Side-chain recognition between a minibinder and a Microbulbifer STAS domain

The target is a STAS domain-containing protein from Microbulbifer, and the sequence used here may represent one domain of it. Its binding site combines a loop with exposed backbone, neighbouring helices that present hydrophobic side chains, and several charged residues.

Target sequence: MQSGQIMVGDHQGIYVVKLVGDVRLNLCTSFDNFIDKMFSHSDFHGVVFDMHDAEGVDSTTLGLMAKIAFRCEASNGSKPVVLCEDRGLIHLLDSMGFEELMEISGDADNDAYQASPAPLQCHAPDEHSAREMVLEAHKVLMSMNEQNKETFRDLVHALETEHAAKSHSDSAQKSAASH

Starting minibinder, 63 residues: MPELNALQKNPNAILTNISVVKDKDGNSYIAYEFILEKDGKLYRVILYYDYDDELVDVEIEEL

Co-folded model of the target and the binder:
């Protein structure tokens, strides 16, 4: 079942990350590579998260968005702009404290639309790499504020002891059962 | 949110994800996903809340 995708592009130092559909970030060494590439350029200007076509996001994806926001601050003091009119997505962003990291806007007729984003090709990570991505994302969320720290403490502890990372899908359970 | 609070205090349950999801009618919910261990089995439990903090659905799947 196709649940969603991430599309990326850039124009004149503005990088666009477009979220489409029900975005579940269980995938992306390619996304980490894109993040590193974005911040390696001397003409980096800013980031736009285009969520107009997003139907859902999860906390792993939000953690990676927060990672980008912290790197924007470190690079040139900029805040990402989030393009979103969906009240539920805005509510989740606000509930986790993203107002402090990003500018959430409903209308942006600006240069972001000239970036012409294209699908990011993701390799399915192995189980270890997927667990590390989830762990890192939730540690970033925890670093944002005390409420997030309390919310995700048990997950991060479990992932560090390698228990909760096997919570994905039936394949982990079937592997344990040794068919 | 007594259902959420009960699972968050359950030592055999770990919150693994918070997300926004939409149903077929375009209604949005906040989903809280847990892995629960009970009687030697693992379950994925998802609690769906509306924005008035009312539980509107529960999904349970044995893993």
């Amino acid at each position: 079942m196709q649940s969603g995708q991430i599309m990326v592009g850039d124009h004149q130092g503005i990088y666009v990350v477009k979220l489409v559909g029900d975005v579940r970030l269980n995938l992306c060494t390619s996304f980490d590579n894109f993040i590193d590439k974005m911040f390696s350029h001397s003409d980096f200007h800013g980031v736009v998260f285009d969520m107009h076509d997003a139907e859902g996001v999860d906390s792993t994806t939000l953690g990676l968005m927060a990672k980008i926001a912290f790197r924007c601050e470190a690079s040139n003091g900029s805040k990402p702009v989030v393009l979103c009119e969906d009240r539920g997505l805005i509510h989740l962003l606000d509930s986790m404290g993203f107002e402090e990291l990003m500018e959430i806007s409903g209308d942006a007729d600006n240069d972001a639309y000239q970036a012409s984003p294209a699908p990011l090709q993701c390799h399915a990570p192995d189980e270890h790499s997927a667990r590390e991505m989830v762990l890192e994302a939730h540690k970033v969320l925890m670093s944002m504020n005390e409420q997030n720290k309390e919310t995700f403490r048990d997950l991060v502890h479990a992932l560090e002891t390698e228990h909760a990372a096997k919570s994905h899908s039936d394949s982990a359970q079937k592997s344990a059962a040794s068919h | 949110m007594p259902e959420l609070n009960a699972l968050q205090k359950n030592p055999n349950a770990i919150l693994t994800n918070i997300s926004v999801v939409k149903d077929k009618d375009g209604n949005s919910y906040i989903a809280y996903e847990f892995i629960l261990e009970k009687d030697g089995k693992l379950y994925r439990v998802i609690l769906y809340y509306d924005y008035d903090d009312e539980l509107v659905d529960v999904e349970i799947e044995e893993l």

All structures and changes in binding described here are computed by a model that assesses predicted interfaces, and none is measured.

The binder lays its first strand along the site, where its Ile18 and Val20 form main-chain hydrogen bonds with target Ser59 and Val57. Each trial alters the best design so far and is compared with it.

Trial 1 makes the substitution Asn17Asp in the first strand, and the model finds the design more likely to bind. Like asparagine, aspartate hydrogen-bonds to both the backbone and the side chain of target Ser59, but its charge adds a salt bridge with target Arg24. That pairing appears to outweigh the nearby negative charge of target Asp58. Binder Tyr51 also gains contact with target Arg87. Asp17 is carried forward.

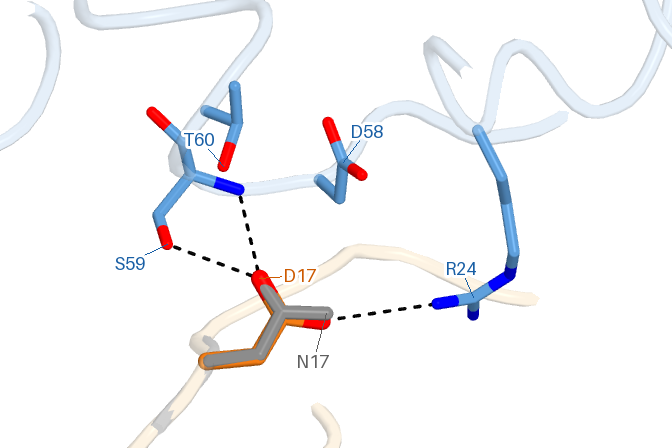
Asn17Asp beside target Arg24, Asp58 and Ser59, with the old side chain in gray, the new one in orange and target residues in blue. The close-ups each come from a single predicted structure, whose polar contacts are dashed; a bond that most other predictions lack is treated as absent in the text.

Trial 2, Leu15Ile + Lys22Leu on the same strand, raises the predicted likelihood of binding. Leu15 only grazes the target, whereas Ile15 settles against its Thr151 and Phe152. Leu22 gives up the lysine's salt bridge with target Asp86, stays against target Glu55 and gains a main-chain hydrogen bond to it. Elsewhere, new hydrogen bonds link binder Ser28 to target Asp86 and Gly88, and binder Tyr51 to target Arg87. This trial cannot apportion the gain between the substitutions, and both are kept.

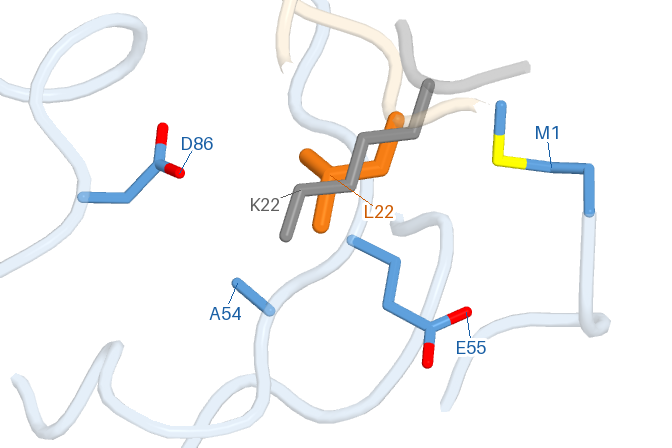
Lys22Leu with target Ala54, Glu55 and Asp86.

In trial 3, Val20Trp makes the design far more likely to bind, by the model. Valine touches target Gly56, Val57, Gly88, Leu89 and Leu92. Tryptophan preserves the main-chain bond to Val57 and, though it loses Leu92, reaches target Ala54, Glu55 and Asp86, donating a hydrogen bond to the last. The broad ring probably fills space that valine leaves open. Binder Ser28 loses its bond to target Gly88, and Trp20 joins the best design so far.

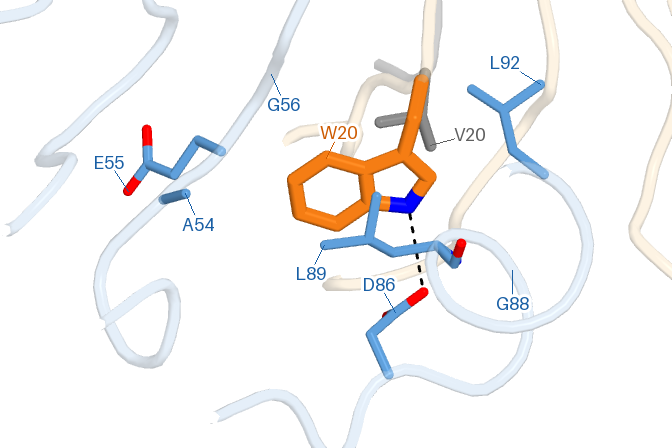
Val20Trp among target Ala54, Glu55, Gly56, Asp86, Gly88, Leu89 and Leu92.

Trial 4 introduces Ile14Arg in the first strand, with little effect on the modelled chance of binding. Isoleucine rests on target Asp154 and Leu155, while arginine rests on Asp154 and Ala158. No salt bridge appears despite the opposite charges, so one contact seems simply to replace another. Ile14 stays.

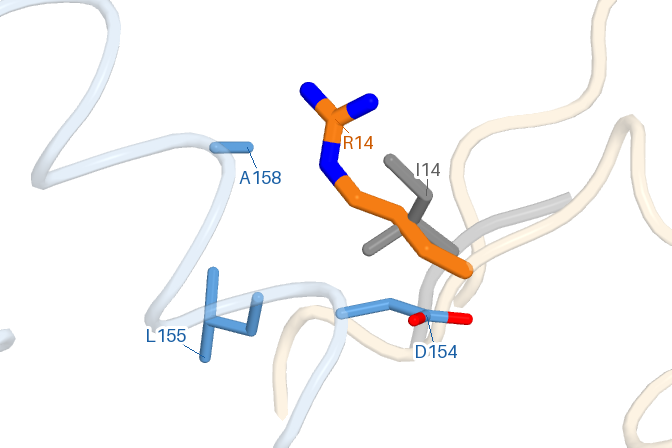
Ile14Arg with target Asp154, Leu155 and Ala158.

With Trp20Tyr in trial 5, the model rates the design about as likely to bind as before. Tyrosine covers the same target surface except for Ala54 and also hydrogen-bonds to target Asp86, while binder Ser28 regains its bond to target Gly88. A single aromatic ring seems sufficient, but it offers no advantage, and Trp20 is retained.

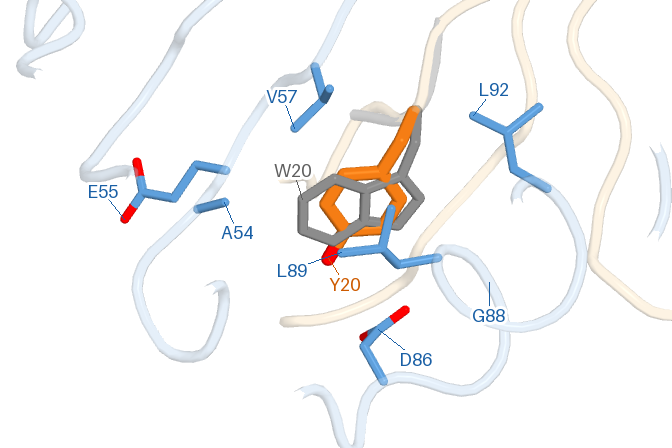
Trp20Tyr among target Ala54, Glu55, Val57, Asp86 and Leu89.

Trial 6, Trp20Phe, leaves the predicted likelihood of binding essentially unchanged. Phenylalanine touches the same residues as tyrosine and likewise restores the bond from binder Ser28 to target Gly88, but it cannot hydrogen-bond to target Asp86. This suggests that aromatic packing matters more here than the side-chain hydrogen bond. The design keeps Trp20.

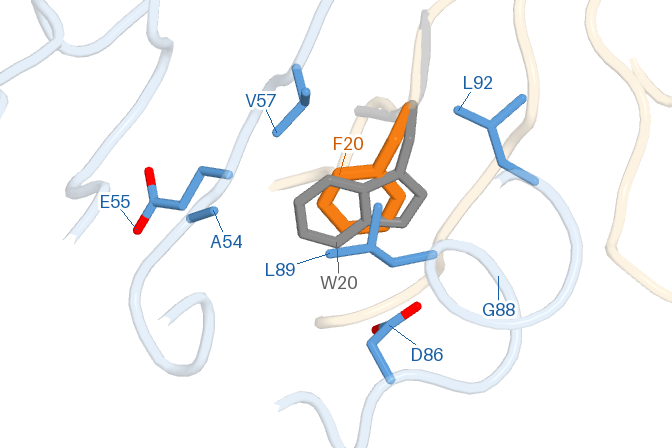
Trp20Phe among target Glu55, Val57, Asp86, Gly88 and Leu89.

Ile14Phe, in trial 7, makes binding neither more nor less likely in the model. The ring adds target Ala158 to the existing contacts with Asp154 and Leu155, while the neighbouring binder Ile15 loses target Thr151. The extra bulk brings no evident net benefit and is not adopted.

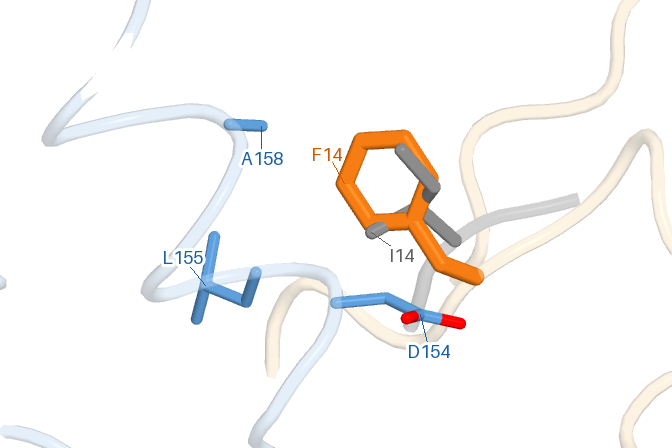
Ile14Phe with target Asp154, Leu155 and Ala158.

Trial 8 shortens the same side chain with Ile14Val, and the computed likelihood of binding holds steady. Valine still reaches target Asp154 and Leu155, so isoleucine's additional carbon appears dispensable. Ile14 remains in place.

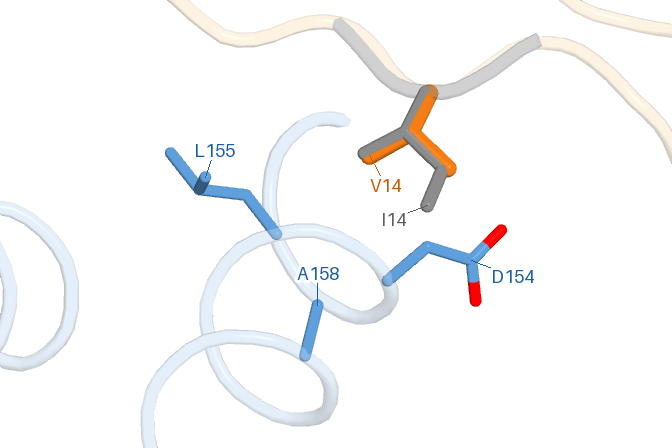
Ile14Val with target Asp154, Leu155 and Ala158.

Trial 9 places Ser28Asn in the second strand, giving a design that the model considers less likely to bind. Both side chains hydrogen-bond to target Asp86, but with asparagine present, binder Ile30 loses contact with target His91. The larger amide may maintain its bond at the expense of nearby packing. Ser28 is kept.

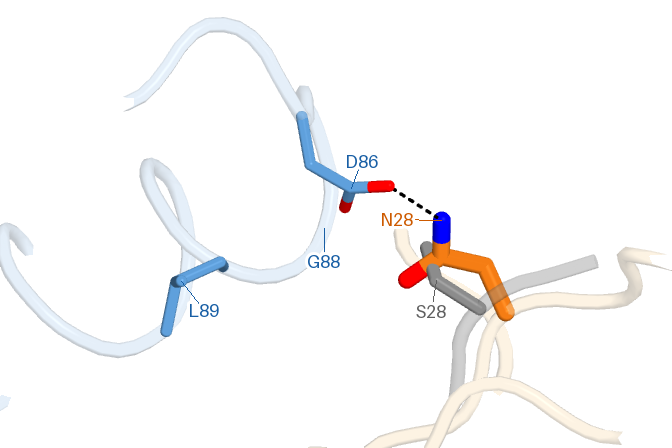
Ser28Asn near target Asp86, Gly88 and Leu89.

In trial 10, the loop substitution Tyr51Glu leaves the design about equally likely to bind, by the model. Tyrosine hydrogen-bonds to target Arg87 and lies against Arg87, Gly88 and His91. Glutamate exchanges these contacts for a salt bridge with Arg87, close to the like charge of target Asp86. The gains and losses plausibly cancel, and Tyr51 stays.

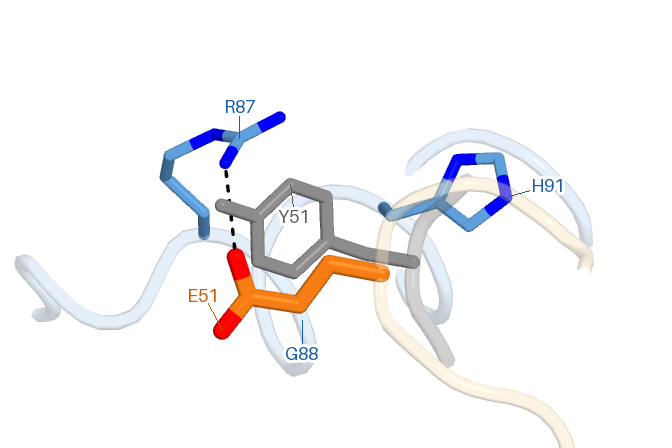
Tyr51Glu near target Arg87, Gly88 and His91.

Trial 11 combines Tyr51Glu + Asp53Asn in that loop, and the predicted chance of binding hardly moves. Glu51 again pairs with target Arg87 near Asp86, this time also touching Gly88. Binder Asp53 hydrogen-bonds to target His91, which Asn53 only brushes, and binder Ile30 loses its contact with that histidine. The contacts do not explain why these losses cost so little. Neither substitution is carried forward.

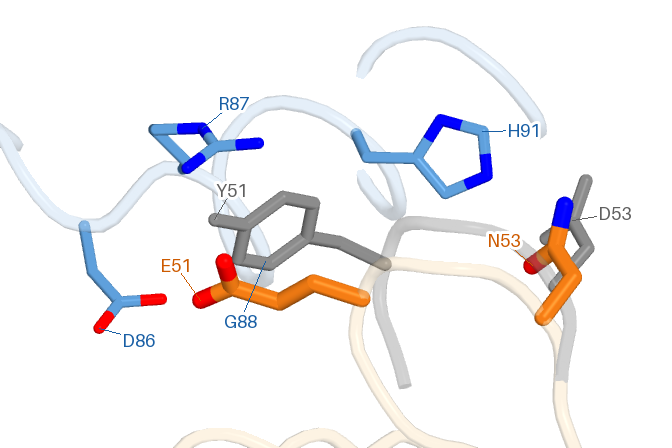
Tyr51Glu + Asp53Asn with target Asp86, Arg87, Gly88 and His91.

Trial 12, Ile14Phe + Ser19Leu, lowers the modelled likelihood of binding. Phe14 behaves as it does alone, including the loss of contact between binder Ile15 and target Thr151. Leu19, like serine, lies against target Asp58, but the backbone of binder Ile18 loses a hydrogen bond to target Ser59. Because Phe14 alone is neutral, the likely cause is Leu19 or the combination, perhaps because a bulky nonpolar group sits poorly beside aspartate. Both substitutions are set aside.

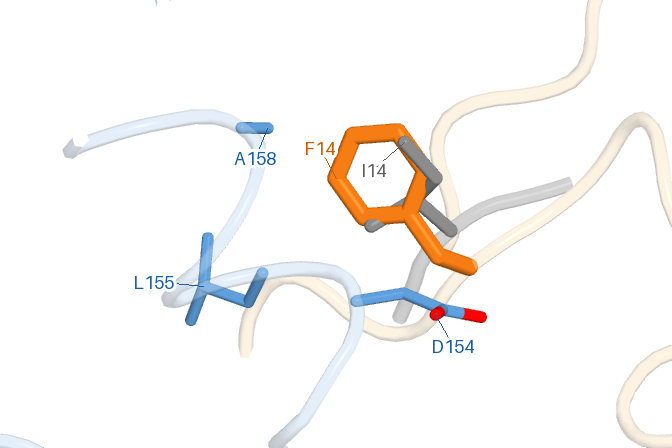
Ile14Phe, one of the paired substitutions, with target Asp154, Leu155 and Ala158.

With Asp17Tyr in trial 13, the model judges binding less likely. The ring lies against target Asp58 and His138, but the salt bridge with target Arg24 and the hydrogen bonds to Ser59 disappear. Added packing seems a poor replacement for these polar interactions, and Asp17 is retained.

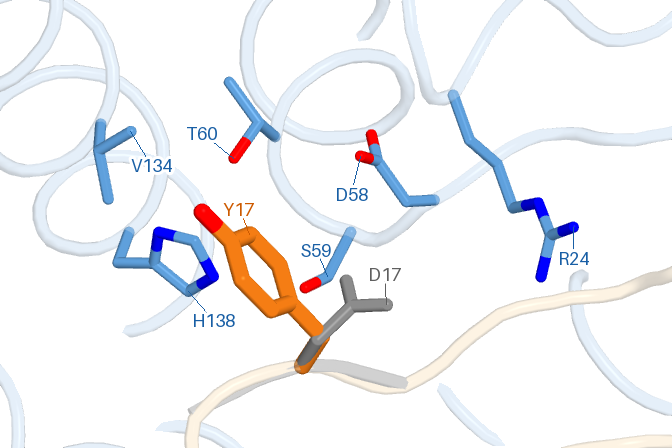
Asp17Tyr among target Arg24, Asp58, Ser59 and His138.

Trial 14 reverses an earlier substitution with Leu22Lys, and binding is predicted to be about as likely as before. Lysine recovers the salt bridge with target Asp86 while keeping the packing and main-chain bond with target Glu55. That bond therefore does not require leucine. The result hints that Ile15 contributes more to trial 2, although the arrival of Trp20 has since changed the setting. Leu22 stays.

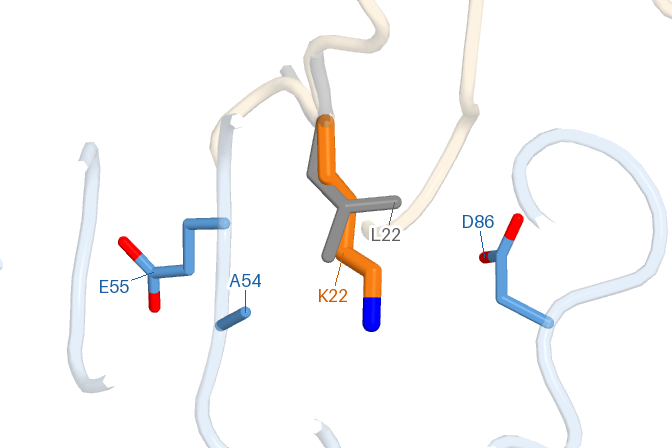
Leu22Lys with target Ala54, Glu55 and Asp86.

In trial 15, Ser19Glu + Ile30Pro makes the design far less likely to bind, by the model. Glu19 remains against target Asp58 and gains a salt bridge with target Arg24, but approaches the negative charge of target Asp22. Pro30 loses isoleucine's contacts with target His91 and Leu92, and binder Ile15 loses target Phe152. Proline lacks a backbone amide hydrogen and may distort the second strand, but neither substitution is tested alone. Neither is kept.

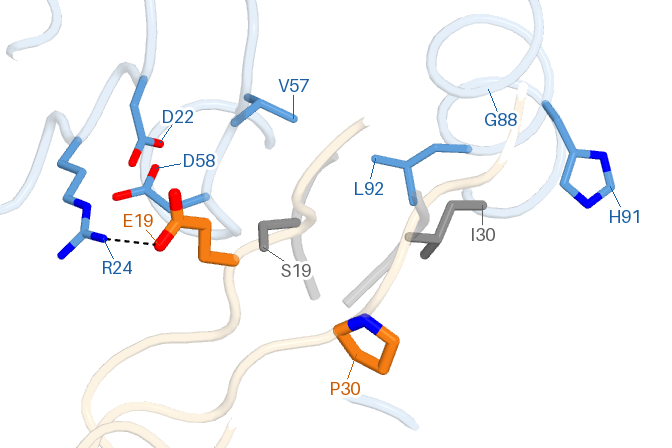
Ser19Glu + Ile30Pro with target Asp22, Arg24, Asp58, His91 and Leu92.

Trial 16 introduces Trp20Arg, and the computed likelihood of binding falls. Arginine forms a salt bridge with target Asp86 and a hydrogen bond to the backbone of Glu55, and it keeps the main-chain bond to Val57. Of the ring's broad packing, however, only target Leu89 remains. The bonds from binder Leu22 to target Glu55 and from binder Ser28 to target Asp86 also vanish. A flexible charged chain apparently cannot stand in for an aromatic face, so Trp20 stays.

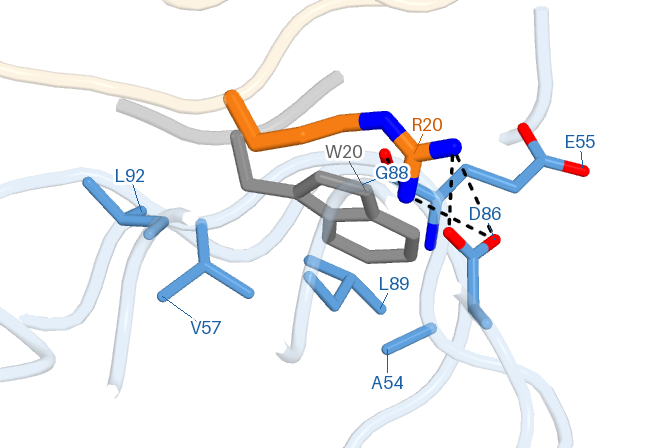
Trp20Arg among target Glu55, Val57, Asp86 and Leu89.

The best design overall is that of trial 3, carrying Leu15Ile + Asn17Asp + Val20Trp + Lys22Leu. The model finds it far more likely to bind than the starting design and is confident of its predicted interface.

Final sequence: MPELNALQKNPNAIITDISWVLDKDGNSYIAYEFILEKDGKLYRVILYYDYDDELVDVEIEEL

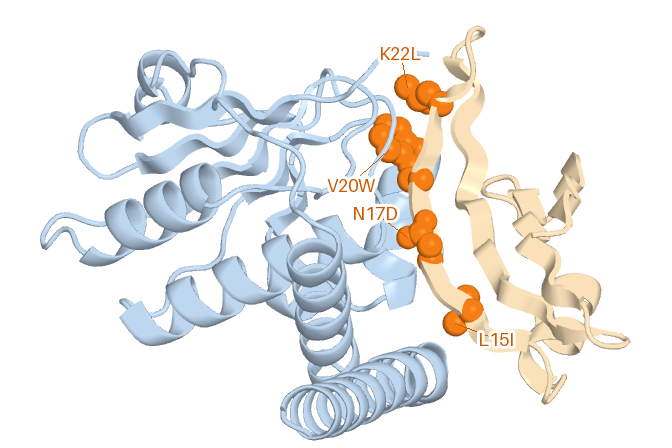
The whole final complex, with the target in pale blue, the binder in pale orange and side chains that differ from the start as orange spheres.

Against this target, the predictions favor a binder strand whose backbone pairs with target Glu55, Val57 and Ser59. The clearest side-chain preferences are an aromatic ring at binder position 20, where tryptophan, tyrosine and phenylalanine serve about equally, and aspartate at position 17, linking target Arg24 and Ser59. In the favored design, binder Ile15 and Ile18 meet target Phe152, binder Ile30 covers target His91 and Leu92, and a small serine at position 28 bonds to target Asp86. Binder positions 14, 22 and 51 tolerate the alternatives tried.

The predictions disfavor arginine at position 20, tyrosine at 17 and asparagine at 28. Leucine or glutamate at 19 and proline at 30 also warrant caution, though the evidence comes only from paired substitutions. An added salt bridge is no guarantee of better predicted binding: it accompanies a gain at position 17, where the existing hydrogen bonds survive, but brings none at position 22 or where packing is given up in exchange.